# Side-chain substitutions in a minibinder against MraZ

The target was the bacterial transcriptional regulator MraZ.

Target sequence: MGSVTGTYEHSIDAKGRLFIPAKLREELGDTFYLAMGVDTCLAIYPQESWDRFTEKFASLPVSKSKDMRSLFANAVKCVPDSQGRIVIPQRLRTYADLEKDVVIIGVHNRAEIWSAARWNSEEEEMTPEKMAALMDSLGM

Starting binder sequence: SEDVAEEFTEVASLLEEVYGDELADLFTKFYRAYLARMSRLRREGSARARERRRRLRAEVRTEFRRRRRRLEARRRRQQQ

Structure prediction before any mutation:
């Protein structure tokens, strides 16, 4: 399985459709799942990553599965149209605060869709120094 | 920029294998922050911003390579 990479700037059209670049479609496969992301973003999971994700969910205690139930209830199986576009349901656009302009990034096992305004307005950054300190504190 | 993405992918994969998804997701937060900062510096477009982009890329690449090596060593010990 290849990895999902890249950073892409695109826009959602009036019908709520978003173009998925050809390189991403090659990495994501013919069908994939659009779901709520951990932060204020959406996630696009290739089939294999989605299967692994749901398998781990099945093994969790009920008390820890609440957020996962919401994830599944709002997930959408996507097949891009002939022009490489997918429909992003209004509920998911609202969840991720998506407007017209978005940024799509690849993060190895999935892609993520972010509001361009939110992507560009982030103030505090995880610096290499902060990342190193965090990783060291975890023994990694 | 593609070399940092390759290093990120390798570290994330190793973290998933050795430690599980929670730590890989935490590492992904850092990568998102890096990508966002690179995007902002690219939009600035000044010579200073281009130099800051080059330095940041080099710093992050070096750190990711260091983590990859440590994770590879850990995995080898677990396989013994």
């Amino acid at each position: 399985m290849g990895s999902v990479t890249g950073t892409y700037e695109h826009s959602i059209d009036a019908k709520g459709r978003l173009f998925i670049p050809a390189k991403l479609r090659e990495e994501l496969g013919d069908t994939f799942y659009l779901a709520m992301g951990v932060d204020t973003c959406l996630a696009i999971y290739p089939q294999e990553s989605w299967d692994r994700f749901t398998e781990k969910f099945a093994s969790l205690p009920v008390s820890k599965s609440k957020d996962m139930r919401s994830l599944f209830a709002n997930a959408v199986k996507c097949v891009p149209d002939s022009q490489g576009r997918i429909v992003i349901p209004q509920r998911l656009r609202t969840y991720a605060d998506l407007e017209k302009d978005v940024v799509i990034i690849g993060v190895h096992n999935r892609a993520e869709i972010w509001s361009a305004a939110r992507w560009n307005s982030e103030e505090e950054e995880m610096t290499p120094e902060k990342m190193a300190a965090l990783m060291d504190s975890l023994g990694m | 920029s593609e070399d940092v993405a390759e290093e990120f992918t390798e570290v994330a994969s190793l973290l998933e294998e050795v430690y599980g998804d929670e730590l890989a997701d935490l590492f992904t937060k850092f990568y998102r922050a890096y990508l966002a900062r690179m995007s902002r510096l690219r939009r600035e477009g000044s010579a200073r911003a281009r130099e800051r982009r080059r330095r940041l890329r080099a710093e992050v690449r070096t750190e990711f390579r260091r983590r990859r090596r440590r994770l590879e060593a850990r995995r080898r010990r677990q396989q013994q």

All structures and binding effects below were model predictions, and experiments might show otherwise.

## Polar and charged contacts along the binder helices

E to D at position 16 with E to T at position 59 was called worse for predicted binding than the starting design, which was retained. In helix 1, D16 traded a hydrogen bond to target N109 for salt bridges to target R52 and K56. In helix 3, T59 settled against target P128. The added salt bridges were evidently not enough to improve the design.

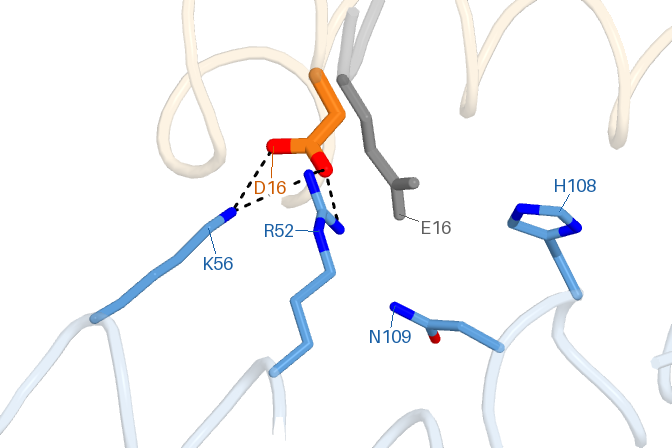
E to D at position 16 near target R52, K56, H108 and N109, with the old side chain gray, the new one orange and target residues blue. Dashes in these pictures mark polar contacts in a single prediction; the text follows the consensus of the predictions, so the two can differ.

After L to D at position 26 and R to S at position 32, the modelled interface was plausibly far less stable, and the binder could not be placed reliably. In helix 2, L26 had touched target L134, while R32 had formed salt bridges with target D39 and E112 and lain against I105 and W114. Serine was probably too short to do the same.

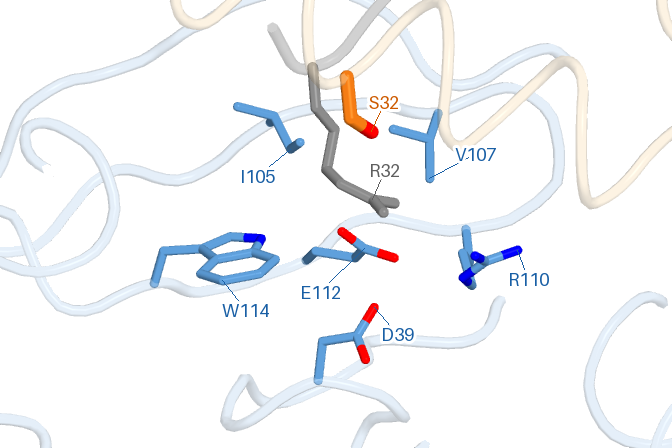
R to S at position 32, with target D39, I105, E112 and W114.

Upon substitution of E to M at position 63 and R to M at position 70, the complex was predicted to form less readily. These helix 3 methionines still met target M131 and M140, respectively, but the salt bridge from R70 to target D136 and its hydrogen bond to the M140 backbone disappeared. Nonpolar contact alone seemed a poor replacement.

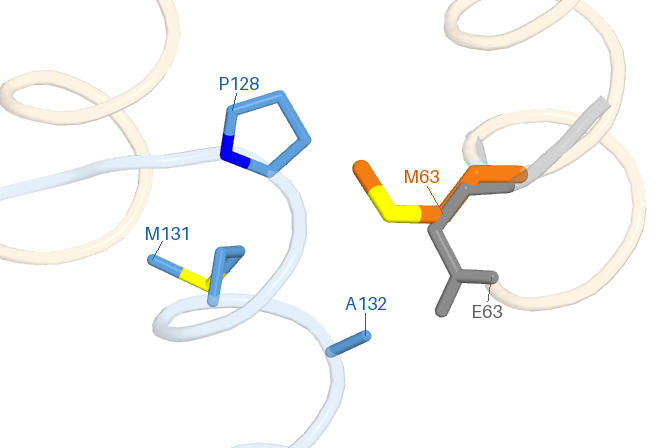
E to M at position 63, beside target P128, M131 and A132.

Introducing D to E at position 25 and L to E at position 26 raised the binder's predicted affinity. D25 had only grazed target R110, whereas glutamate, one methylene longer, formed a salt bridge with it. E26 gave up target L134 and found no lasting partner. The new bridge offered a plausible explanation, although neither substitution was tested alone. Both were carried forward in the best design so far.

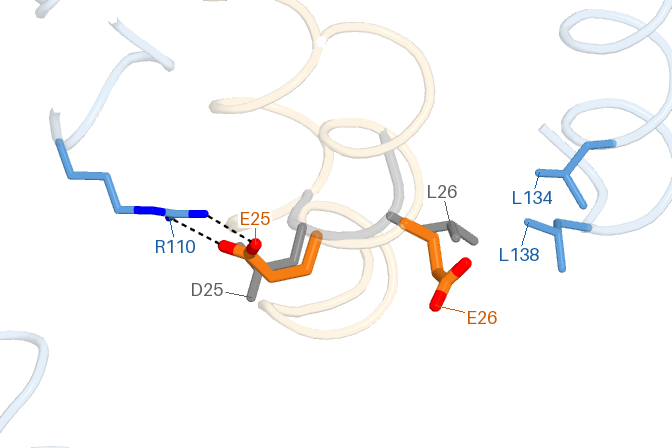
D to E at position 25 and L to E at position 26, with target R110, L134 and L138.

## Around target V107, H108 and the N-terminus

Introduced into this binder, E to Q at position 16 with Y to H at position 31 was a large setback for predicted binding. Q16 lost the hydrogen bond to target N109. H31 rested on target V107, which the tyrosine had only brushed, but binder F8 lost its own contact there. Either the missing charge or the smaller, more polar ring could have mattered.

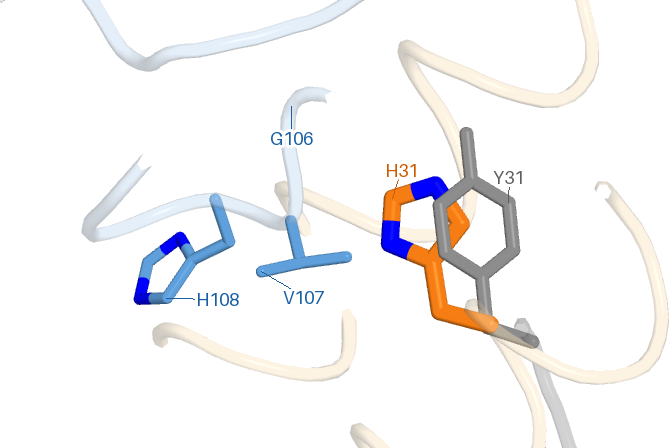
Y to H at position 31, next to target G106, V107 and H108.

Should the binder carry S to D at position 13 and E to L at position 26, its affinity was expected to fall. D13 hydrogen-bonded to target H108, and the restored leucine regained target L134. Despite these and other gains, binder L23, F27 and L71 parted from target L138, M135 and M140, respectively, which may have cost more.

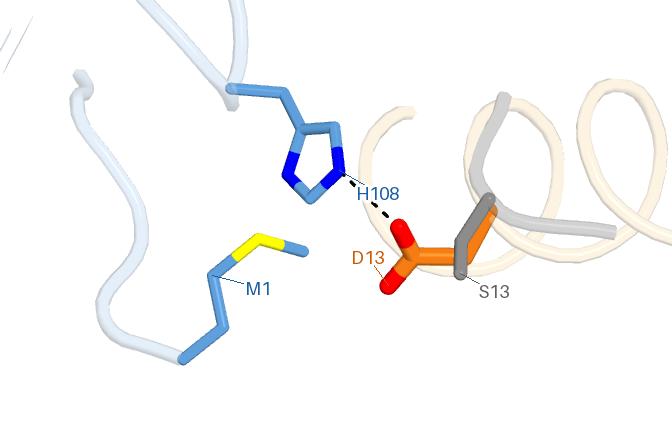
S to D at position 13, with target M1 and H108.

For Y to R at position 31 with R to H at position 52, the computed call was far worse. R31 hydrogen-bonded to the backbone of target G106 and touched V107, but binder F8, T9 and F27 lost packing against target V107, H108 and M135, respectively. Position 52 had no stable target contact in either form, suggesting that the flexible, charged arginine suited position 31 poorly.

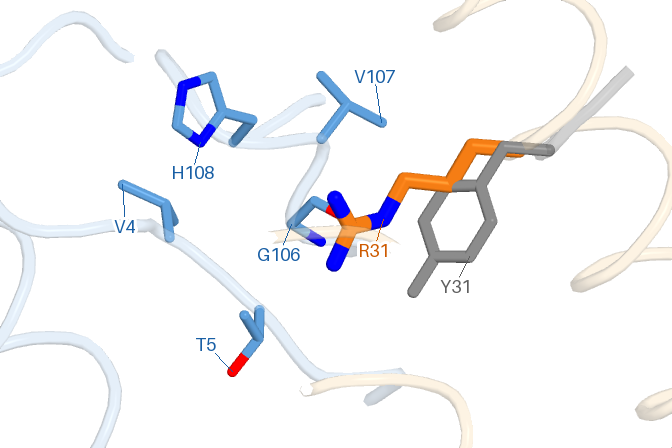
Y to R at position 31, among target V4, T5, G106, V107 and H108.

After T to H at position 9 and R to M at position 67, the modelled interface was plausibly as stable as before, and the variant was not kept. Position 9 switched its hydrogen bond from target S3 to H108. M67 lay against target M131 and M135 but lacked the arginine's backbone hydrogen bonds and salt bridge to target D136. A gain and a loss may have cancelled.

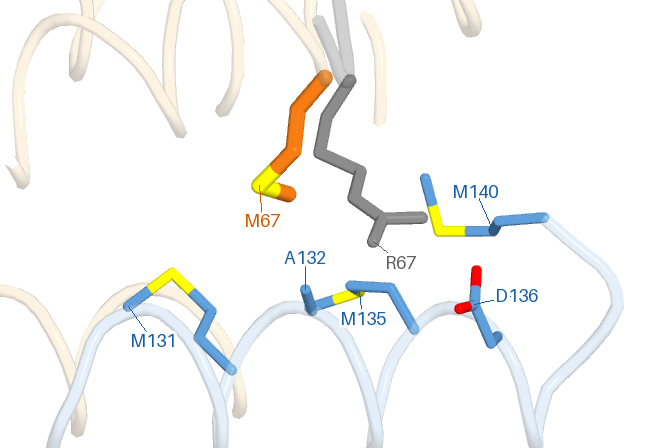
R to M at position 67, with target M131, M135, D136 and M140.

Upon substitution of A to E at position 5 and A to S at position 12, the predicted complex formed about as readily. E5 added a hydrogen bond to the backbone of target G6, and S12 sat more closely against target H108. Such contacts may only have repaid the cost of removing water from polar side chains. Neither substitution was retained.

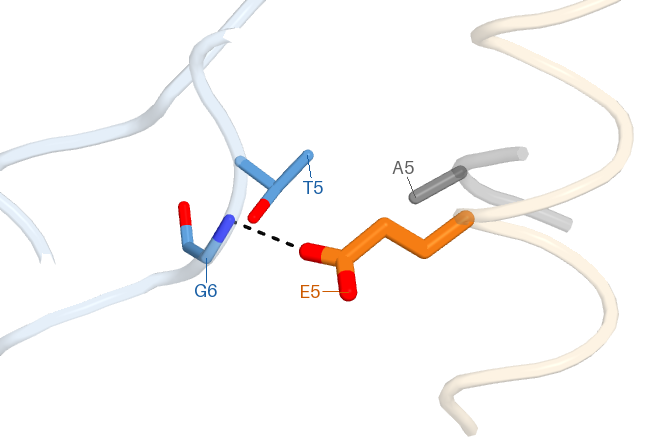
A to E at position 5, beside target T5 and G6.

## The target's strands and C-terminal helices

Introducing E to D at position 25 and R to M at position 67 lowered predicted affinity. The shorter acid no longer reached target R110, and M67 again gave up target D136. Because the same methionine had been tolerated alongside H9, the result supported a role for the reach of E25 without isolating it.

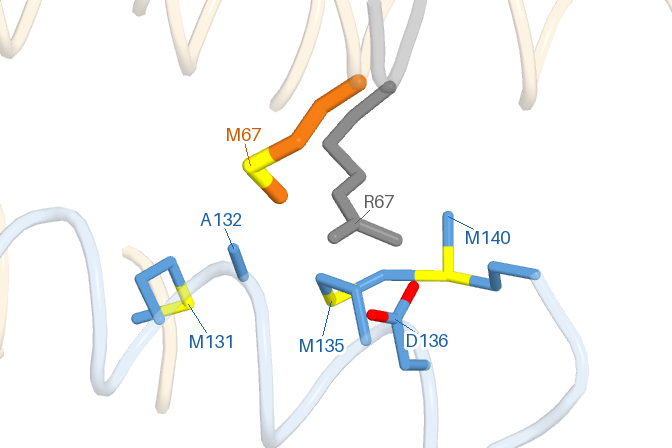
R to M at position 67, near target M131, A132, M135 and D136.

Y to W at position 34 with L to F at position 35 was a severe setback for computed binding and left no dependable bound arrangement. Y34 had only skimmed target M126, while L35 had fitted against target I105 and W119. The larger rings may have lacked room, though their separate effects were unknown.

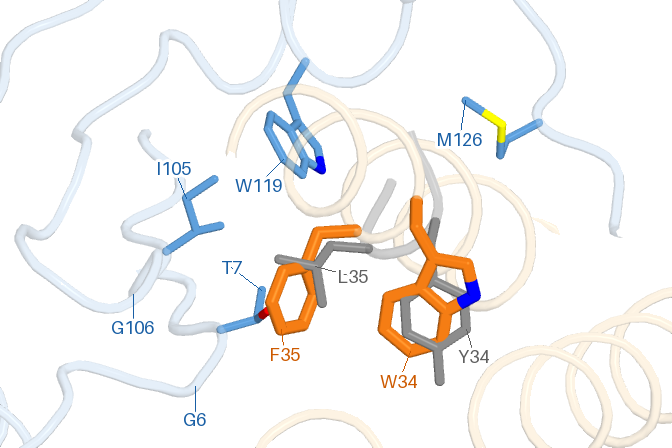
L to F at position 35 and Y to W at position 34, with target I105, W119 and M126.

Were the binder to carry R to W at position 32 and L to F at position 56, its affinity was predicted to fall sharply. No trustworthy placement emerged. R32 had paired with target E112 and leaned on W114 and W119, whereas L56 had only lightly met target M126 and P128. With both small and bulky replacements appearing in poor variants, position 32 seemed to need arginine's charge and reach.

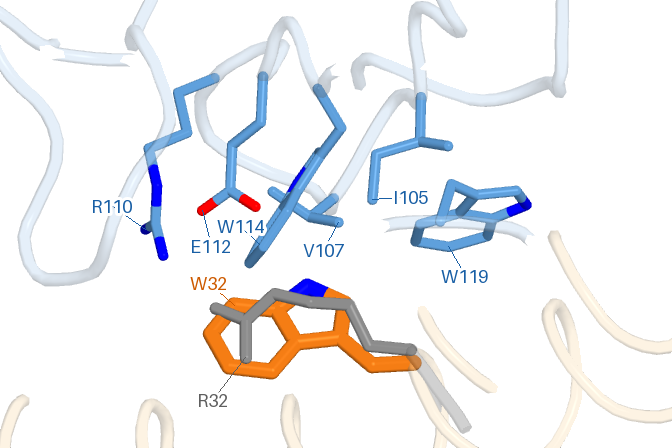
R to W at position 32, among target R110, E112, W114 and W119.

E to Y at position 25 with R to Y at position 67 drew a predicted call of no real difference and was not adopted. Y25 replaced its salt bridge with packing against target V38, D39 and R110 and a hydrogen bond to D39. Y67 kept only target M135. The broader contact of Y25 may have offset the lost charge pairs.

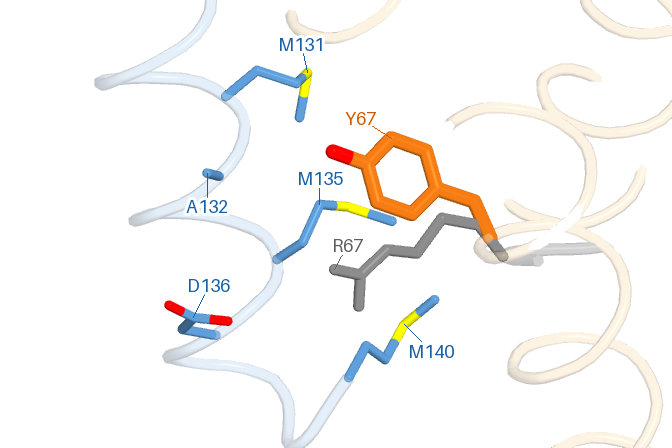
R to Y at position 67, with target M131, M135, D136 and M140.

After L to T at position 23 and R to K at position 37, the computed interface was plausibly about as stable, leaving the best design so far unchanged. T23 lost contact with target L138 and M140, while K37 preserved the salt bridge to target E125. Lysine appeared an adequate stand-in, but the contacts did not explain why losing the leucine was tolerated.

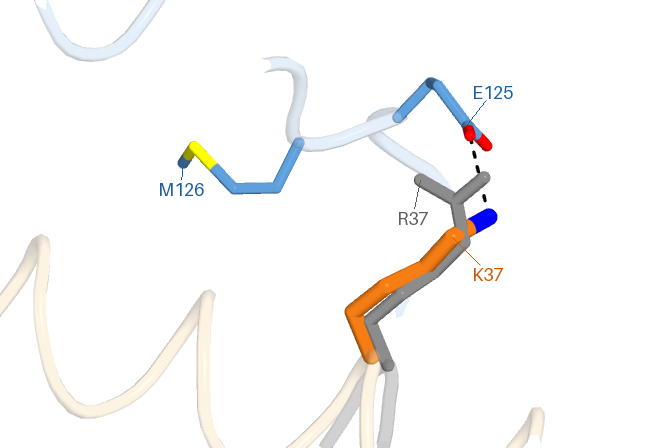
R to K at position 37, beside target E125 and M126.

## Target H108, W119 and the C-terminal methionines

Upon substitution of F to S at position 8 and A to H at position 36, the complex was predicted to form far less readily, and its geometry was uncertain. F8 had covered target V107 and H108, and A36 had sat against target W119. Removing a nonpolar ring, crowding a tight site, or both could have been responsible.

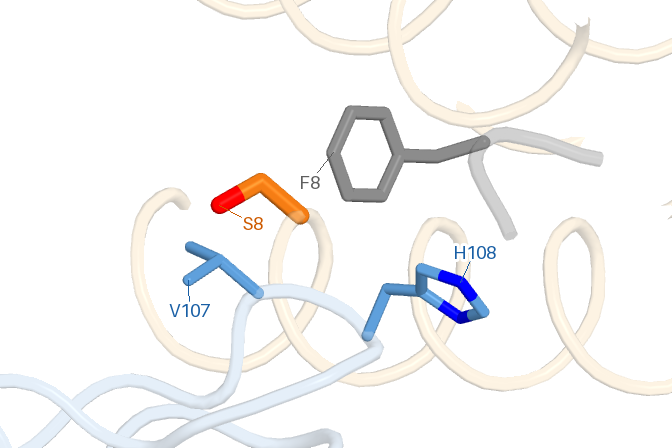
F to S at position 8 near target V107 and H108, with the variant laid onto the earlier design's pose.

Introducing E to K at position 16 and A to V at position 36 greatly lowered predicted affinity. K16 lost the hydrogen bond to target N109 and brought a positive charge near target R52, probably causing repulsion. V36 touched target W119 and E122, but its branched side chain, generally less suited to helices than alanine, may also have carried a cost.

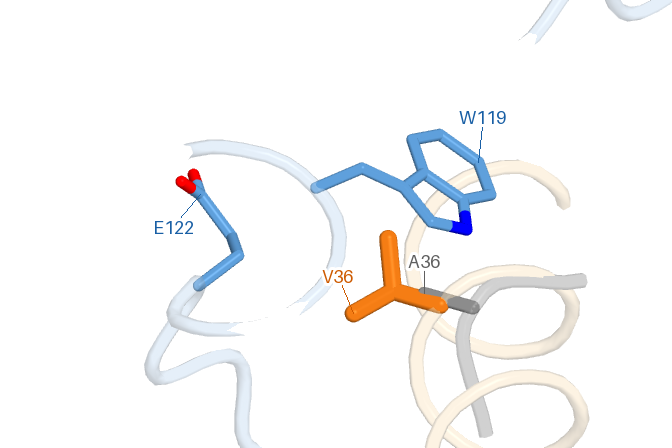
A to V at position 36, with target W119 and E122.

Introduced into this binder, T to H at position 9 with V to T at position 60 was an improvement for predicted binding and became the best design so far. H9 again hydrogen-bonded to target H108 while touching S3, this time with binder R67 intact. T60 made no lasting target contact. Binder L23, F27 and K29 gained packing against target L134, M131 and M126, respectively, while some other contacts lapsed. Histidine seemed the likelier contributor, although T60 could have acted indirectly.

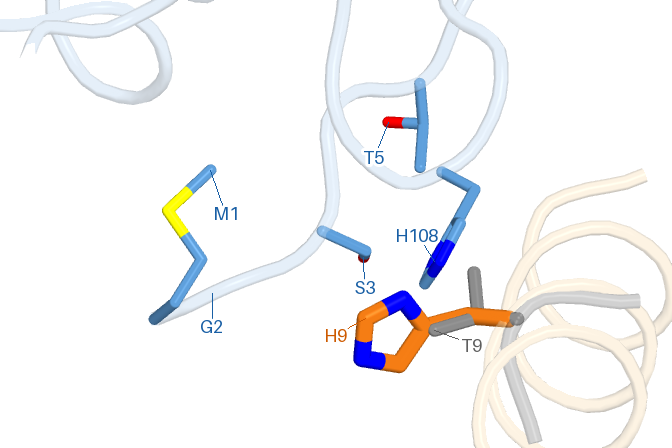
T to H at position 9, among target M1, G2, S3, T5 and H108.

Should this binder carry E to D at position 16 and F to R at position 27, its affinity was expected to fall. E16 had by now been hydrogen-bonded to target H108, which the shorter D16 scarcely reached. R27 left target M131 and M135 for H108, and the binder shifted. A charged side chain probably suited the methionine surface poorly.

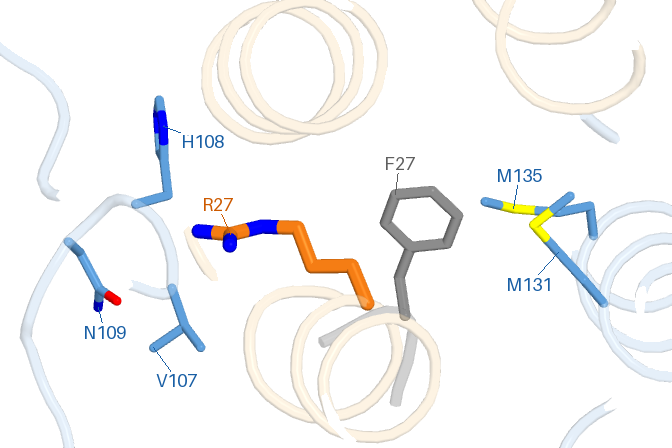
F to R at position 27, with target V107, H108, N109, M131 and M135.

F to L at position 27 with L to F at position 71 was called far worse for predicted binding. L27 lost target M131 and M135, F71 lost target M140, and the binder moved, shedding further contacts. Both new residues were hydrophobic, so size and shape apparently mattered as well.

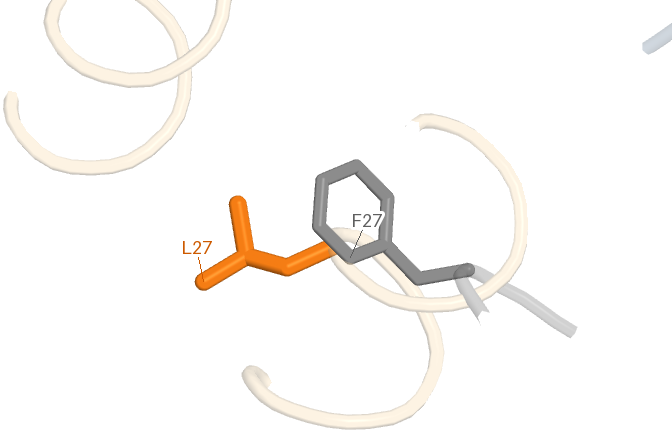
F to L at position 27, with the old binder laid onto the new pose and no target residue close enough to be drawn.

## What MraZ wanted from a binder

The overall best design carried T to H at position 9, D to E at position 25, L to E at position 26 and V to T at position 60. It was predicted to bind far better than the starting design, with a confidently modelled interface.

Final binder sequence: SEDVAEEFHEVASLLEEVYGDELAEEFTKFYRAYLARMSRLRREGSARARERRRRLRAETRTEFRRRRRRLEARRRRQQQ

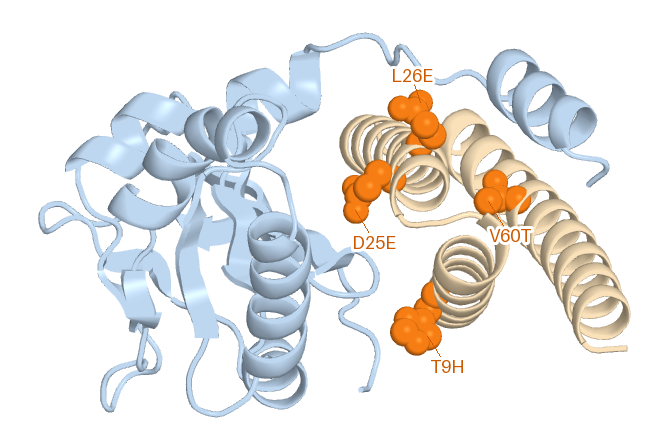
The whole final complex, with the target pale blue, the binder pale orange and side chains that differ from the start as orange spheres.

Because substitutions came in pairs, preferences at single positions remained inferences. The predictions favored a closely fitted nonpolar center: aromatic F8 and Y31 against target V107, F27 against target M131 and M135, L35 against target I105 and W119, and a small A36 beside W119. Binder F30, never varied, also lay on the target's methionine-rich stretch, and L71 met target M140.

Around this center, they favored polar side chains of suitable length and charge: H9 and E16 hydrogen-bonding to target H108, E25 reaching target R110, R32 pairing with target E112, and R67 and R70 engaging target D136 and the C-terminal backbone. Tyrosine at 25, threonine at 23, lysine at 37 and methionine or tyrosine at 67 were tolerated in particular pairings.

The predictions argued against shortening, neutralizing or reversing the acid at binder position 16, shortening the acid at 25, replacing the rings at 8, 27 and 31, removing arginine at 32 or 70, and adding bulk at 34 to 36 or 71. New contacts were favored mainly when the established packing and charge pairs largely survived alongside them.